# Reading an antibody interface on a bacterial CENP-V/GFA domain protein

The most distinctive feature of this site is an aspartate near the target's C-terminal end, exposed between a phenylalanine and a glutamate and followed closely by a pair of prolines. It offers an antibody negative charge, an aromatic face and a greasy, rigid tail within a few residues. The target is a CENP-V/GFA domain-containing protein from Bacteria, and the binder is an antibody Fv, a heavy-chain and a light-chain variable domain.

Target sequence: MADTLKGACLCGGVNYEVADPEAMGYCHCTRCQRWTGSHLAGVVVAEENFTVTDGGDLIETYESEFAPRNFCRNCGSSIYDDLGGKYFVAAGLMKDLDMTPSFHLQVAYKAPWEEIGDSAPQFDENPPG

Starting binder sequence: VH: EVQLQQSGTVLARPGASVKMSCKASGYTFTDYAMHWVKQRPGQGLEWIGTILLVIDIPSYNQKFKGKAKLTAVTSASTAYMEVSSLTNEDSAVYYCTRSAPRLPYTMEYWGQGTSVTVSS VL: DVLMTQTPLSLPVSLGDQASISCRSSQSLLAENGNNMLEWYLQKPGQSPKLLIYKASNRASGVPDRFSGSGSGTDFTLKISRVEAEDLGVYYCFQTDDSLTFGGGTKLEIK

Folding the sequences together gives this model.
Amino acid sequence: MADTLKGACLCGGVNYEVADPEAMGYCHCTRCQRWTGSHLAGVVVAEENFTVTDGGDLIETYESEFAPRNFCRNCGSSIYDDLGGKYFVAAGLMKDLDMTPSFHLQVAYKAPWEEIGDSAPQFDENPPG
Amino acid sequence: EVQLQQSGTVLARPGASVKMSCKASGYTFTDYAMHWVKQRPGQGLEWIGTILLVIDIPSYNQKFKGKAKLTAVTSASTAYMEVSSLTNEDSAVYYCTRSAPRLPYTMEYWGQGTSVTVSS
Amino acid sequence: DVLMTQTPLSLPVSLGDQASISCRSSQSLLAENGNNMLEWYLQKPGQSPKLLIYKASNRASGVPDRFSGSGSGTDFTLKISRVEAEDLGVYYCFQTDDSLTFGGGTKLEIK
Repeated sequence: MADTLKGACLCGGVNYEVADPEAMGYCHCTRCQRWTGSHLAGVVVAEENFTVTDGGDLIETYESEFAPRNFCRNCGSSIYDDLGGKYFVAAGLMKDLDMTPSFHLQVAYKAPWEEIGDSAPQFDENPPG
Repeated sequence: EVQLQQSGTVLARPGASVKMSCKASGYTFTDYAMHWVKQRPGQGLEWIGTILLVIDIPSYNQKFKGKAKLTAVTSASTAYMEVSSLTNEDSAVYYCTRSAPRLPYTMEYWGQGTSVTVSS
Repeated sequence: DVLMTQTPLSLPVSLGDQASISCRSSQSLLAENGNNMLEWYLQKPGQSPKLLIYKASNRASGVPDRFSGSGSGTDFTLKISRVEAEDLGVYYCFQTDDSLTFGGGTKLEIK
């Protein structure tokens, strides 16, 4: 059976489904920190397996020279960013998510007050573009 | 004992495709990135692309987008590269190379190379 | 793409000489974390390349201390304090800051 996860933003206006999630992990880069206030926990999923079921008109994109950041313009919830053919979907919006994190990206930029408490592989530098 | 065993020499015709393999052993396959590097006879090194195996995301040198395709079968600890629409310019030795721990762009272990010759 | 220019293309030396190889990038390789994202590789005749230096100045495991890397930003140097026969081959710089690219190579050979 393919796994399907449901997610919603803080205000409930944006609703989506993630089918066949591929991995869960953390990005510790300064951009994720500036966007969310801490590292970003996310689920990697193919773009075709991420479906906005309601409130897509509330999703606004902040364009930067790095990955575009997609959020709910009403409540500010971080929804996903783009990993070149796949999405990194914010894990905290999916209440029933029970995946075990399997990677840490950009650990060279990790905030000194954050603590990595697992043994998942750590990558210090930029991921492939 | 990290080993990268690459598939054997290929003789190909122009316009064909070749898919070569790189079988890894001696480490946890998905903990590292795998790169592919091209070297034409008597020429320098050229980065083709990288696959970050934990999330199965390839990235490519712009020159090789559409020319090379990087994939992997994690259950077999094997990375693949397919080179399509072969011409004489594709005649080269192709290396797979595994990243250093924690440094996905630092190429620490190298395979022996796969020689591809495209003859008209 | 970051253009990497190595000089000289060929460097004839006598055994025991000091050798110096230059690598220049078309843009700064100094990352936000303070690291210079520049590496050096040696390819001996008939062999696969081998990592010598990463982050501009750090020797890889097993690399003799006669090899040293220096530089920052756009200008980098690899020095070999006393060239030995096993050091002969082609040296490549490699940038890891953006869209990974090799320099054109410098052939170290005996006069």

Residues are numbered sequentially along each chain, not by an antibody scheme. Structures and binding effects alike are predictions, obtained by scoring interfaces that a model generated; nothing here was measured.

The aspartate is D124. In the starting model, heavy-chain R102, in CDR-H3, forms a salt bridge with it and also hydrogen-bonds to target Q122. Nearby, heavy-chain Y105 lies along N126, P127 and P128. CDR-H2 covers a second patch, where heavy-chain I55 meets V44 and F103 and hydrogen-bonds to K86 through its backbone. The light chain reaches Y109 and E125. Each edit below is made on the working design, the best so far.

## 1. Light-chain E32->G

After light-chain E32->G, the binder is predicted to hold on to the target far more loosely than the working design does, so the edit is dropped. E32 sits in CDR-L1, where it only grazes target T30 and Y109. With glycine, the model no longer places the residue with confidence. Glycine removes the charged side chain entirely, which may matter, but such slight contacts don't explain so large a loss.

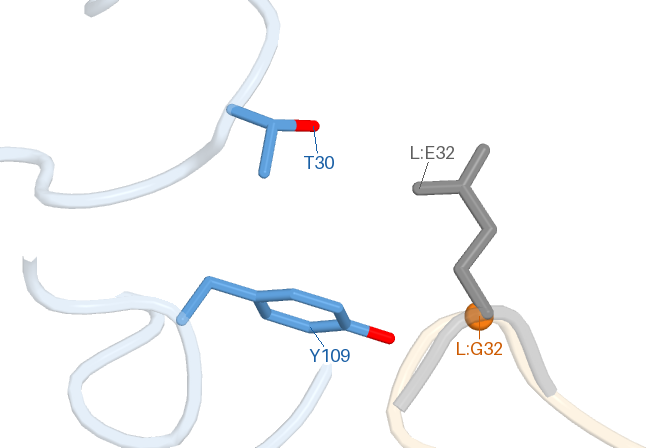
Light-chain E32->G laid onto the earlier design's pose, near target T30 and Y109; the old side chain is gray, the new one orange and the target blue. Only one of the repeated predictions is pictured each time, with dashes for its possible hydrogen bonds; the text goes by what most predictions agree on, which may be fewer bonds.

## 2. Light-chain E32->M

Computationally, the binder carrying light-chain E32->M compares very unfavorably with the working design, which stays as it was. The starting point is the same light brush against T30 and Y109, and again no trustworthy placement emerges. Methionine restores bulk but not charge, so the loss of the acidic group is a possible reason. The contacts themselves leave the size of the effect unexplained.

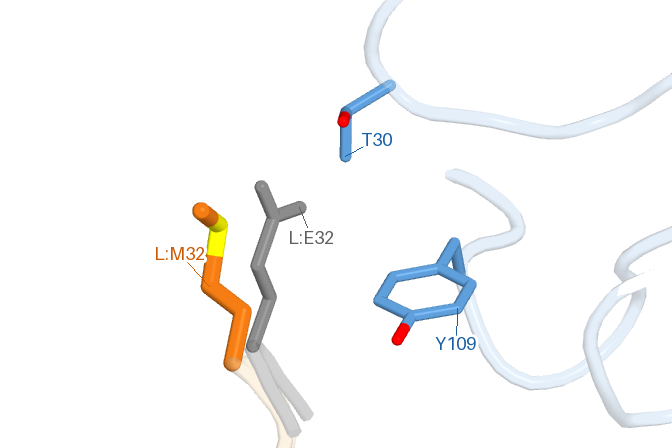
Light-chain E32->M laid onto the earlier design's pose, with target T30 and Y109.

## 3. Heavy-chain D31->G/Y105->S

Evaluated: heavy-chain D31->G/Y105->S. This binder is predicted to bind more strongly than the working design, and it becomes the new one. In CDR-H1, D31 rested on target P121; G31 only skims P121 and F123. In CDR-H3, Y105 packed along N126, P127 and P128, its side chain hydrogen-bonding to the backbone of N126 and P127; S105 keeps only faint contact there.

Elsewhere, heavy-chain H35 now meets P128, V54 meets S102, and P104 adds P127 to its contact with F123. The smaller side chains may let neighbors settle closer to the tail. The edits came together, so neither can be credited alone.

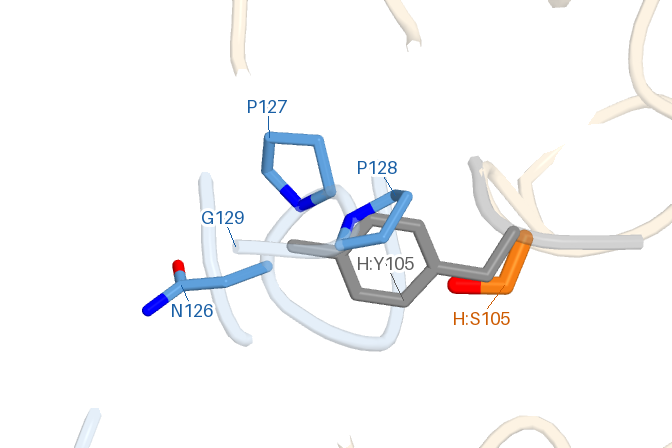
Heavy-chain Y105->S, with target N126, P127, P128 and G129.

## 4. Heavy-chain R102->Y/light-chain K55->Y

Heavy-chain R102->Y/light-chain K55->Y, compared with the working design, is predicted to reduce affinity for the target sharply, and the pair is set aside. R102 packs on Q122 and D124, hydrogen-bonds to Q122, and joins D124 through both a salt bridge and a backbone-to-backbone hydrogen bond. K55, in CDR-L2, forms a salt bridge with E125. Neither tyrosine is placed reliably. Tyrosine is uncharged, so the pair gives up two positive charges facing an acidic stretch, a plausible cause that can't be divided between them here.

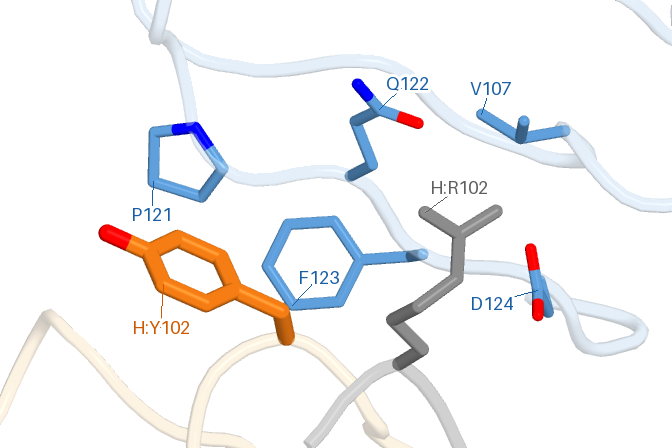
Heavy-chain R102->Y, with target V107, P121, Q122, F123 and D124.

## 5. Heavy-chain T50->D/R102->I

After heavy-chain T50->D/R102->I, the binder is expected to hold on to the target much more loosely than the working design does, which is kept. T50, in CDR-H2, packs on P128, while R102 makes its charged and polar contacts with D124 and Q122. The model settles on no dependable position for either replacement. Together the edits add a negative charge and remove a positive one beside an acidic tail, which probably hurts, though their shares are unknown.

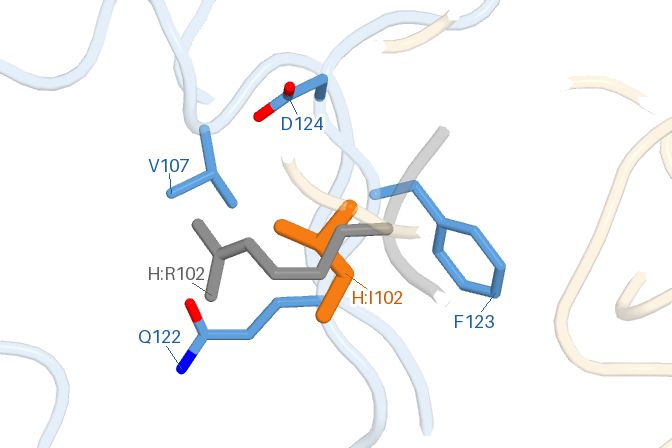
Heavy-chain R102->I, with target V107, Q122, F123 and D124.

## 6. Heavy-chain R102->Y

Computationally, the binder carrying heavy-chain R102->Y alone compares very unfavorably with the working design, so arginine stays. Here nothing else changes: the salt bridge with D124 and the hydrogen bond to Q122 are at stake, and the modelled tyrosine has no secure place. Tyrosine can pack and hydrogen-bond, but it can't replace arginine's charge, which is likely part of the problem in this loop.

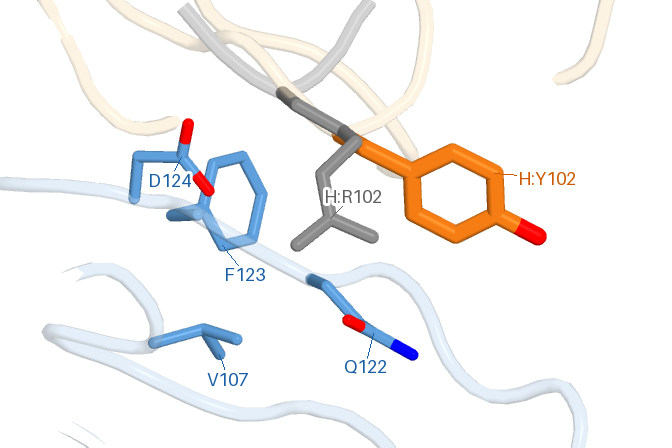
Heavy-chain R102->Y, with target V107, Q122, F123 and D124.

## 7. Heavy-chain V54->H

Evaluated: heavy-chain V54->H. This binder is predicted to bind far more weakly than the working design, which goes forward unchanged. V54, in CDR-H2, packs on target S102 and F103. Histidine's position can't be trusted in the model. Its larger, more polar ring is perhaps a poor substitute for a compact greasy side chain beside F103.

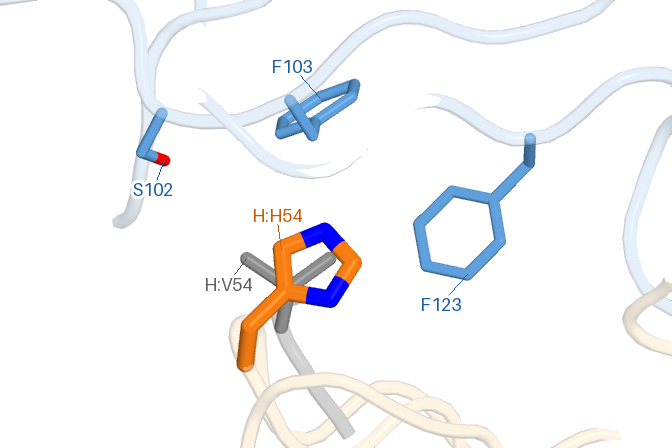
Heavy-chain V54->H, with target S102, F103 and F123.

## 8. Heavy-chain D56->Y/L103->P

Heavy-chain D56->Y/L103->P, compared with the working design, is predicted to reduce affinity for the target by a wide margin, and neither edit is kept. D56, in CDR-H2, hydrogen-bonds to K86 through its backbone, while L103, in CDR-H3, lies only lightly against D124 and E125. Both new residues lack a confident placement. Proline restricts the backbone and may disturb the loop, but the pairing leaves the cause open.

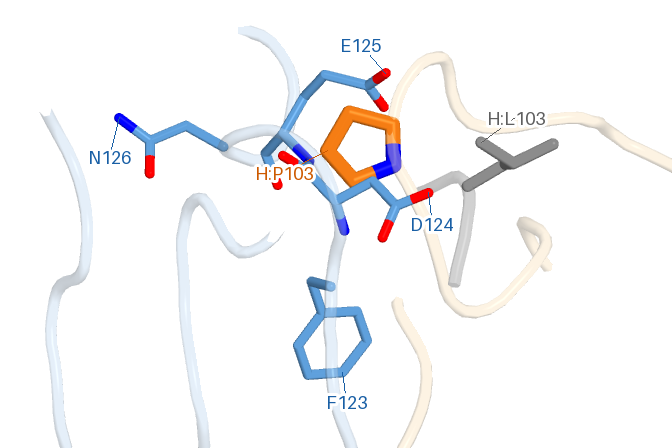
Heavy-chain L103->P laid onto the earlier design's pose, with target F123, D124, E125 and N126.

## 9. Heavy-chain R102->M

After heavy-chain R102->M, the binder is predicted to hold on to the target more loosely than the working design does, and the edit is not adopted. This time the model does show the new residue: M102 still packs on Q122 and D124 and keeps the backbone pairing with D124. Gone are the salt bridge and the hydrogen bond to Q122. Heavy-chain V54 also trades S102 for F123. Methionine matches arginine's reach but not its charge, the likeliest reason for the loss.

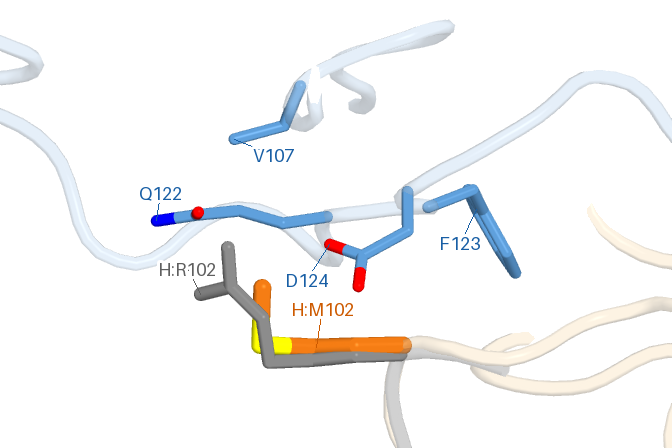
Heavy-chain R102->M, with target V107, Q122, F123 and D124.

## 10. Heavy-chain R102->N/light-chain L100->H

Computationally, the binder carrying heavy-chain R102->N/light-chain L100->H compares very unfavorably with the working design, which remains in place. R102 holds D124 and Q122 as before; L100, in CDR-L3, packs on P128. The interface model is unsure of both substitutes. Asparagine is polar but short and neutral, and histidine is less greasy than leucine, so either edit could contribute.

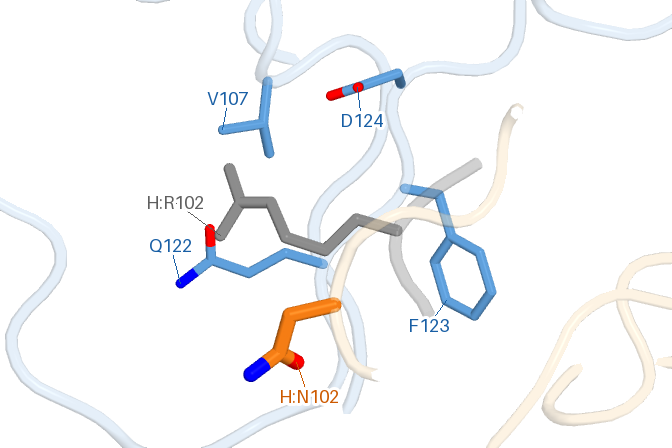
Heavy-chain R102->N, with target V107, Q122, F123 and D124.

## 11. Heavy-chain P104->W

Evaluated: heavy-chain P104->W. This binder is predicted to bind far more weakly than the working design, so P104 is retained. That proline, in CDR-H3, packs on F123 and P127. Tryptophan is aromatic and might seem suited to such neighbors, yet it gets no reliable pose. Its bulk may simply be too much for the space.

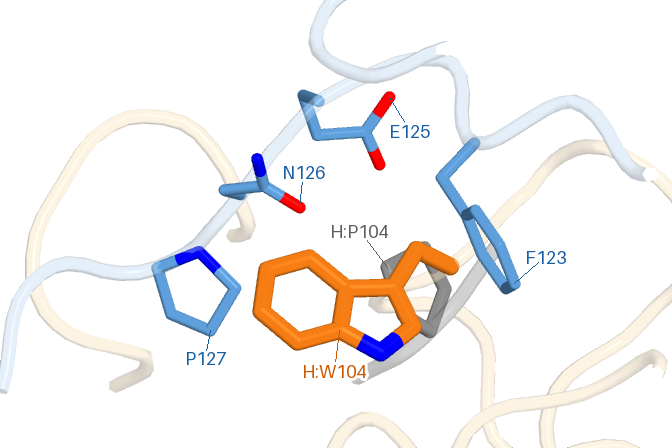
Heavy-chain P104->W, with target F123, E125, N126 and P127.

## 12. Heavy-chain R102->D

Heavy-chain R102->D, compared with the working design, is predicted to reduce affinity for the target severely, and it is discarded. The salt bridge with D124 depends on opposite charges, and aspartate reverses the binder's side of it. The model offers no firm position for D102. Repulsion between like charges is the natural inference.

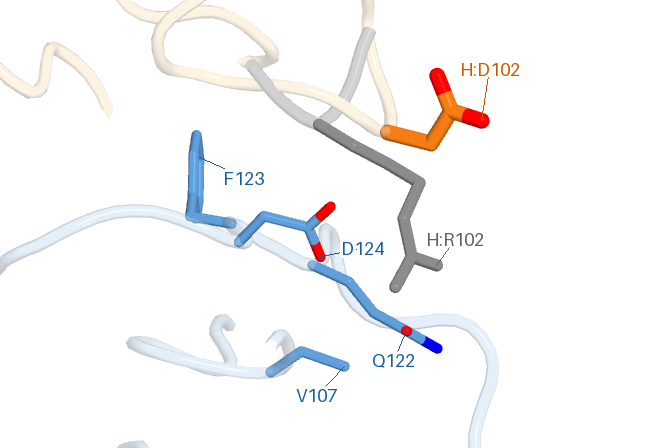
Heavy-chain R102->D, with target V107, Q122, F123 and D124.

## 13. Heavy-chain P104->M/S105->H

After heavy-chain P104->M/S105->H, the binder is predicted to hold on to the target more tightly than the working design does, and both edits are carried forward. P104 touched F123 and P127; M104 also covers E125 and N126, and its backbone hydrogen-bonds to E125. S105 made only faint contact with the tail, whereas H105 packs on E125 and P128, and its side chain hydrogen-bonds to the backbone of N126.

There are costs: heavy-chain H35 leaves P128, and light-chain M37 and K55 lose E125, including K55's salt bridge. Fuller contact along the tail may outweigh them, with credit shared between the edits.

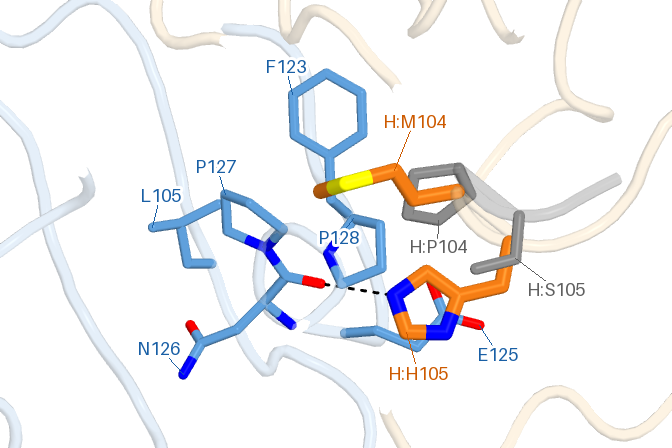
Heavy-chain P104->M/S105->H, with target L105, F123, E125, N126, P127 and P128.

## 14. Heavy-chain R102->Y

Computationally, the binder carrying heavy-chain R102->Y, now beside M104 and H105, compares favorably with the working design and replaces it. R102 packed on V107, Q122 and D124, with its salt bridge to D124. Y102 gives up that bridge but keeps the packing and the backbone pairing, adds F123, and hydrogen-bonds through its side chain to the backbone of A108. Light-chain M37 regains E125, though heavy-chain S59 and L103 lose contacts.

The same edit fared far worse before P104->M/S105->H. The altered loop probably gives the aromatic ring a better setting, though the contacts don't prove it.

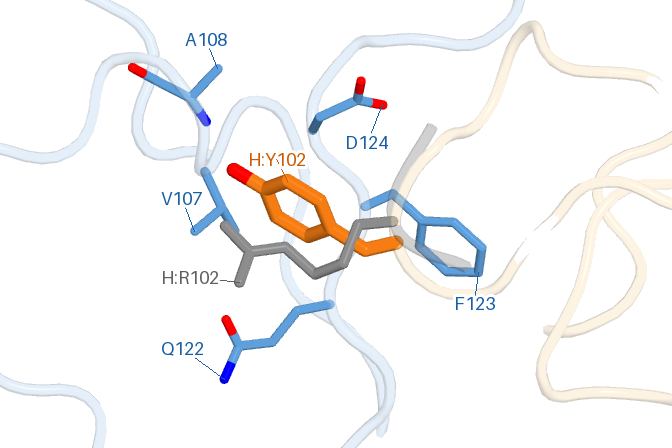
Heavy-chain R102->Y, with target V107, A108, Q122, F123 and D124.

## 15. Heavy-chain Y102->F

Evaluated: heavy-chain Y102->F. This binder is predicted to bind more weakly than the working design, so tyrosine stays. F102 still packs on V107, Q122, F123 and D124 and keeps the backbone pairing, but the hydrogen bond to A108 disappears. Heavy-chain M104 and light-chain M37 also leave E125. Since phenylalanine differs only by the missing hydroxyl, that group appears to earn its place.

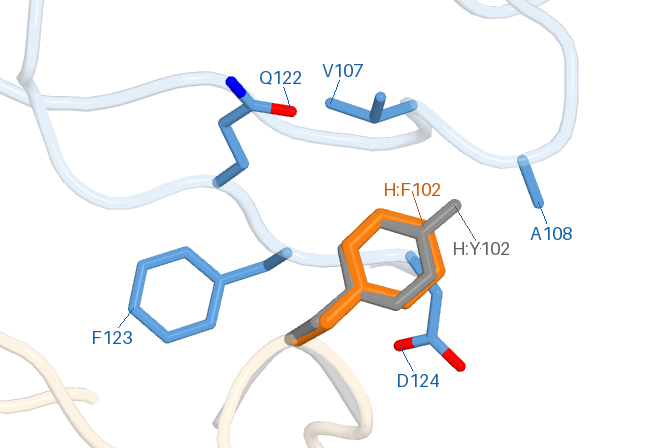
Heavy-chain Y102->F, with target V107, A108, Q122, F123 and D124.

## 16. Heavy-chain I55->E/D56->A

Heavy-chain I55->E/D56->A, compared with the working design, is predicted to reduce affinity for the target drastically, and the pair is rejected. I55 packed on F103, and both residues hydrogen-bonded to K86 through their backbones. E55 instead packs on A23 and S102, with a hydrogen bond to S102, while A56 makes no lasting contact. Swapping a greasy side chain for a charged one probably costs the F103 contact, but the two edits can't be separated.

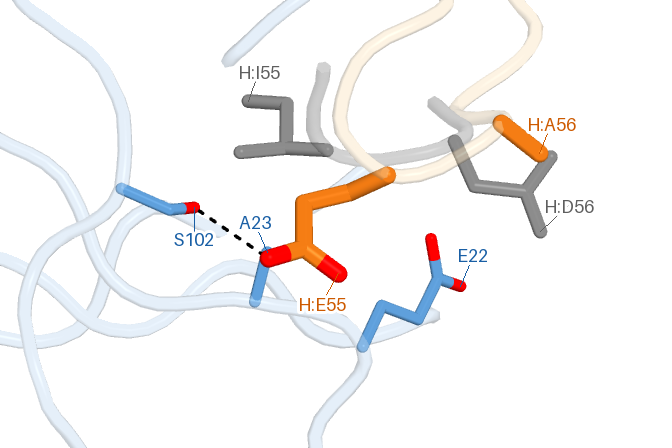
Heavy-chain I55->E/D56->A, with the old binder laid onto the new pose and target E22, A23 and S102.

## The final design

The overall best is the design from trial 14, which carries heavy-chain D31->G, R102->Y, P104->M and Y105->H relative to the start. It is predicted to bind far better than the starting design; whether it binds at all is unknown.

Final binder sequence: VH: EVQLQQSGTVLARPGASVKMSCKASGYTFTGYAMHWVKQRPGQGLEWIGTILLVIDIPSYNQKFKGKAKLTAVTSASTAYMEVSSLTNEDSAVYYCTRSAPYLMHTMEYWGQGTSVTVSS VL: DVLMTQTPLSLPVSLGDQASISCRSSQSLLAENGNNMLEWYLQKPGQSPKLLIYKASNRASGVPDRFSGSGSGTDFTLKISRVEAEDLGVYYCFQTDDSLTFGGGTKLEIK

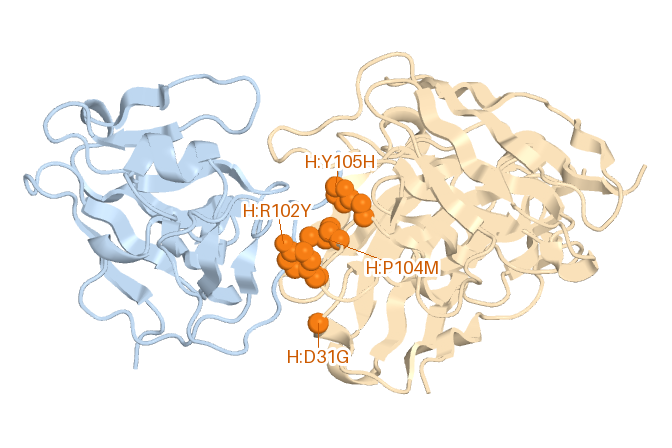
The whole final complex, target pale blue and binder pale orange, with side chains that differ from the start as orange spheres.

## What this target wants from a binder

The predictions favor a heavy chain that follows the target from F123 to P128 with CDR-H3 and anchors on K86 and F103 with CDR-H2. At heavy-chain 102, the best choice depends on the neighbors. With P104 and S105, arginine's charge suits D124, and tyrosine, methionine and aspartate all fare worse. With M104 and H105, tyrosine is favored, and its hydroxyl seems to matter.

At heavy-chain 104 and 105, flexible, greasy methionine and hydrogen-bonding histidine are favored as a pair; tryptophan at 104, tried beside S105, is not. At 54, a small greasy side chain looks better than histidine. Keeping I55 and D56 is the cautious choice, since changes there were tried only in combination. The same caution covers T50 and L103, and light-chain K55 and L100.

Light-chain E32 is best left alone, even though its contacts don't say why. Above all, the predictions advise against adding negative charge opposite D124, and in favor of retesting a rejected edit once its surroundings change.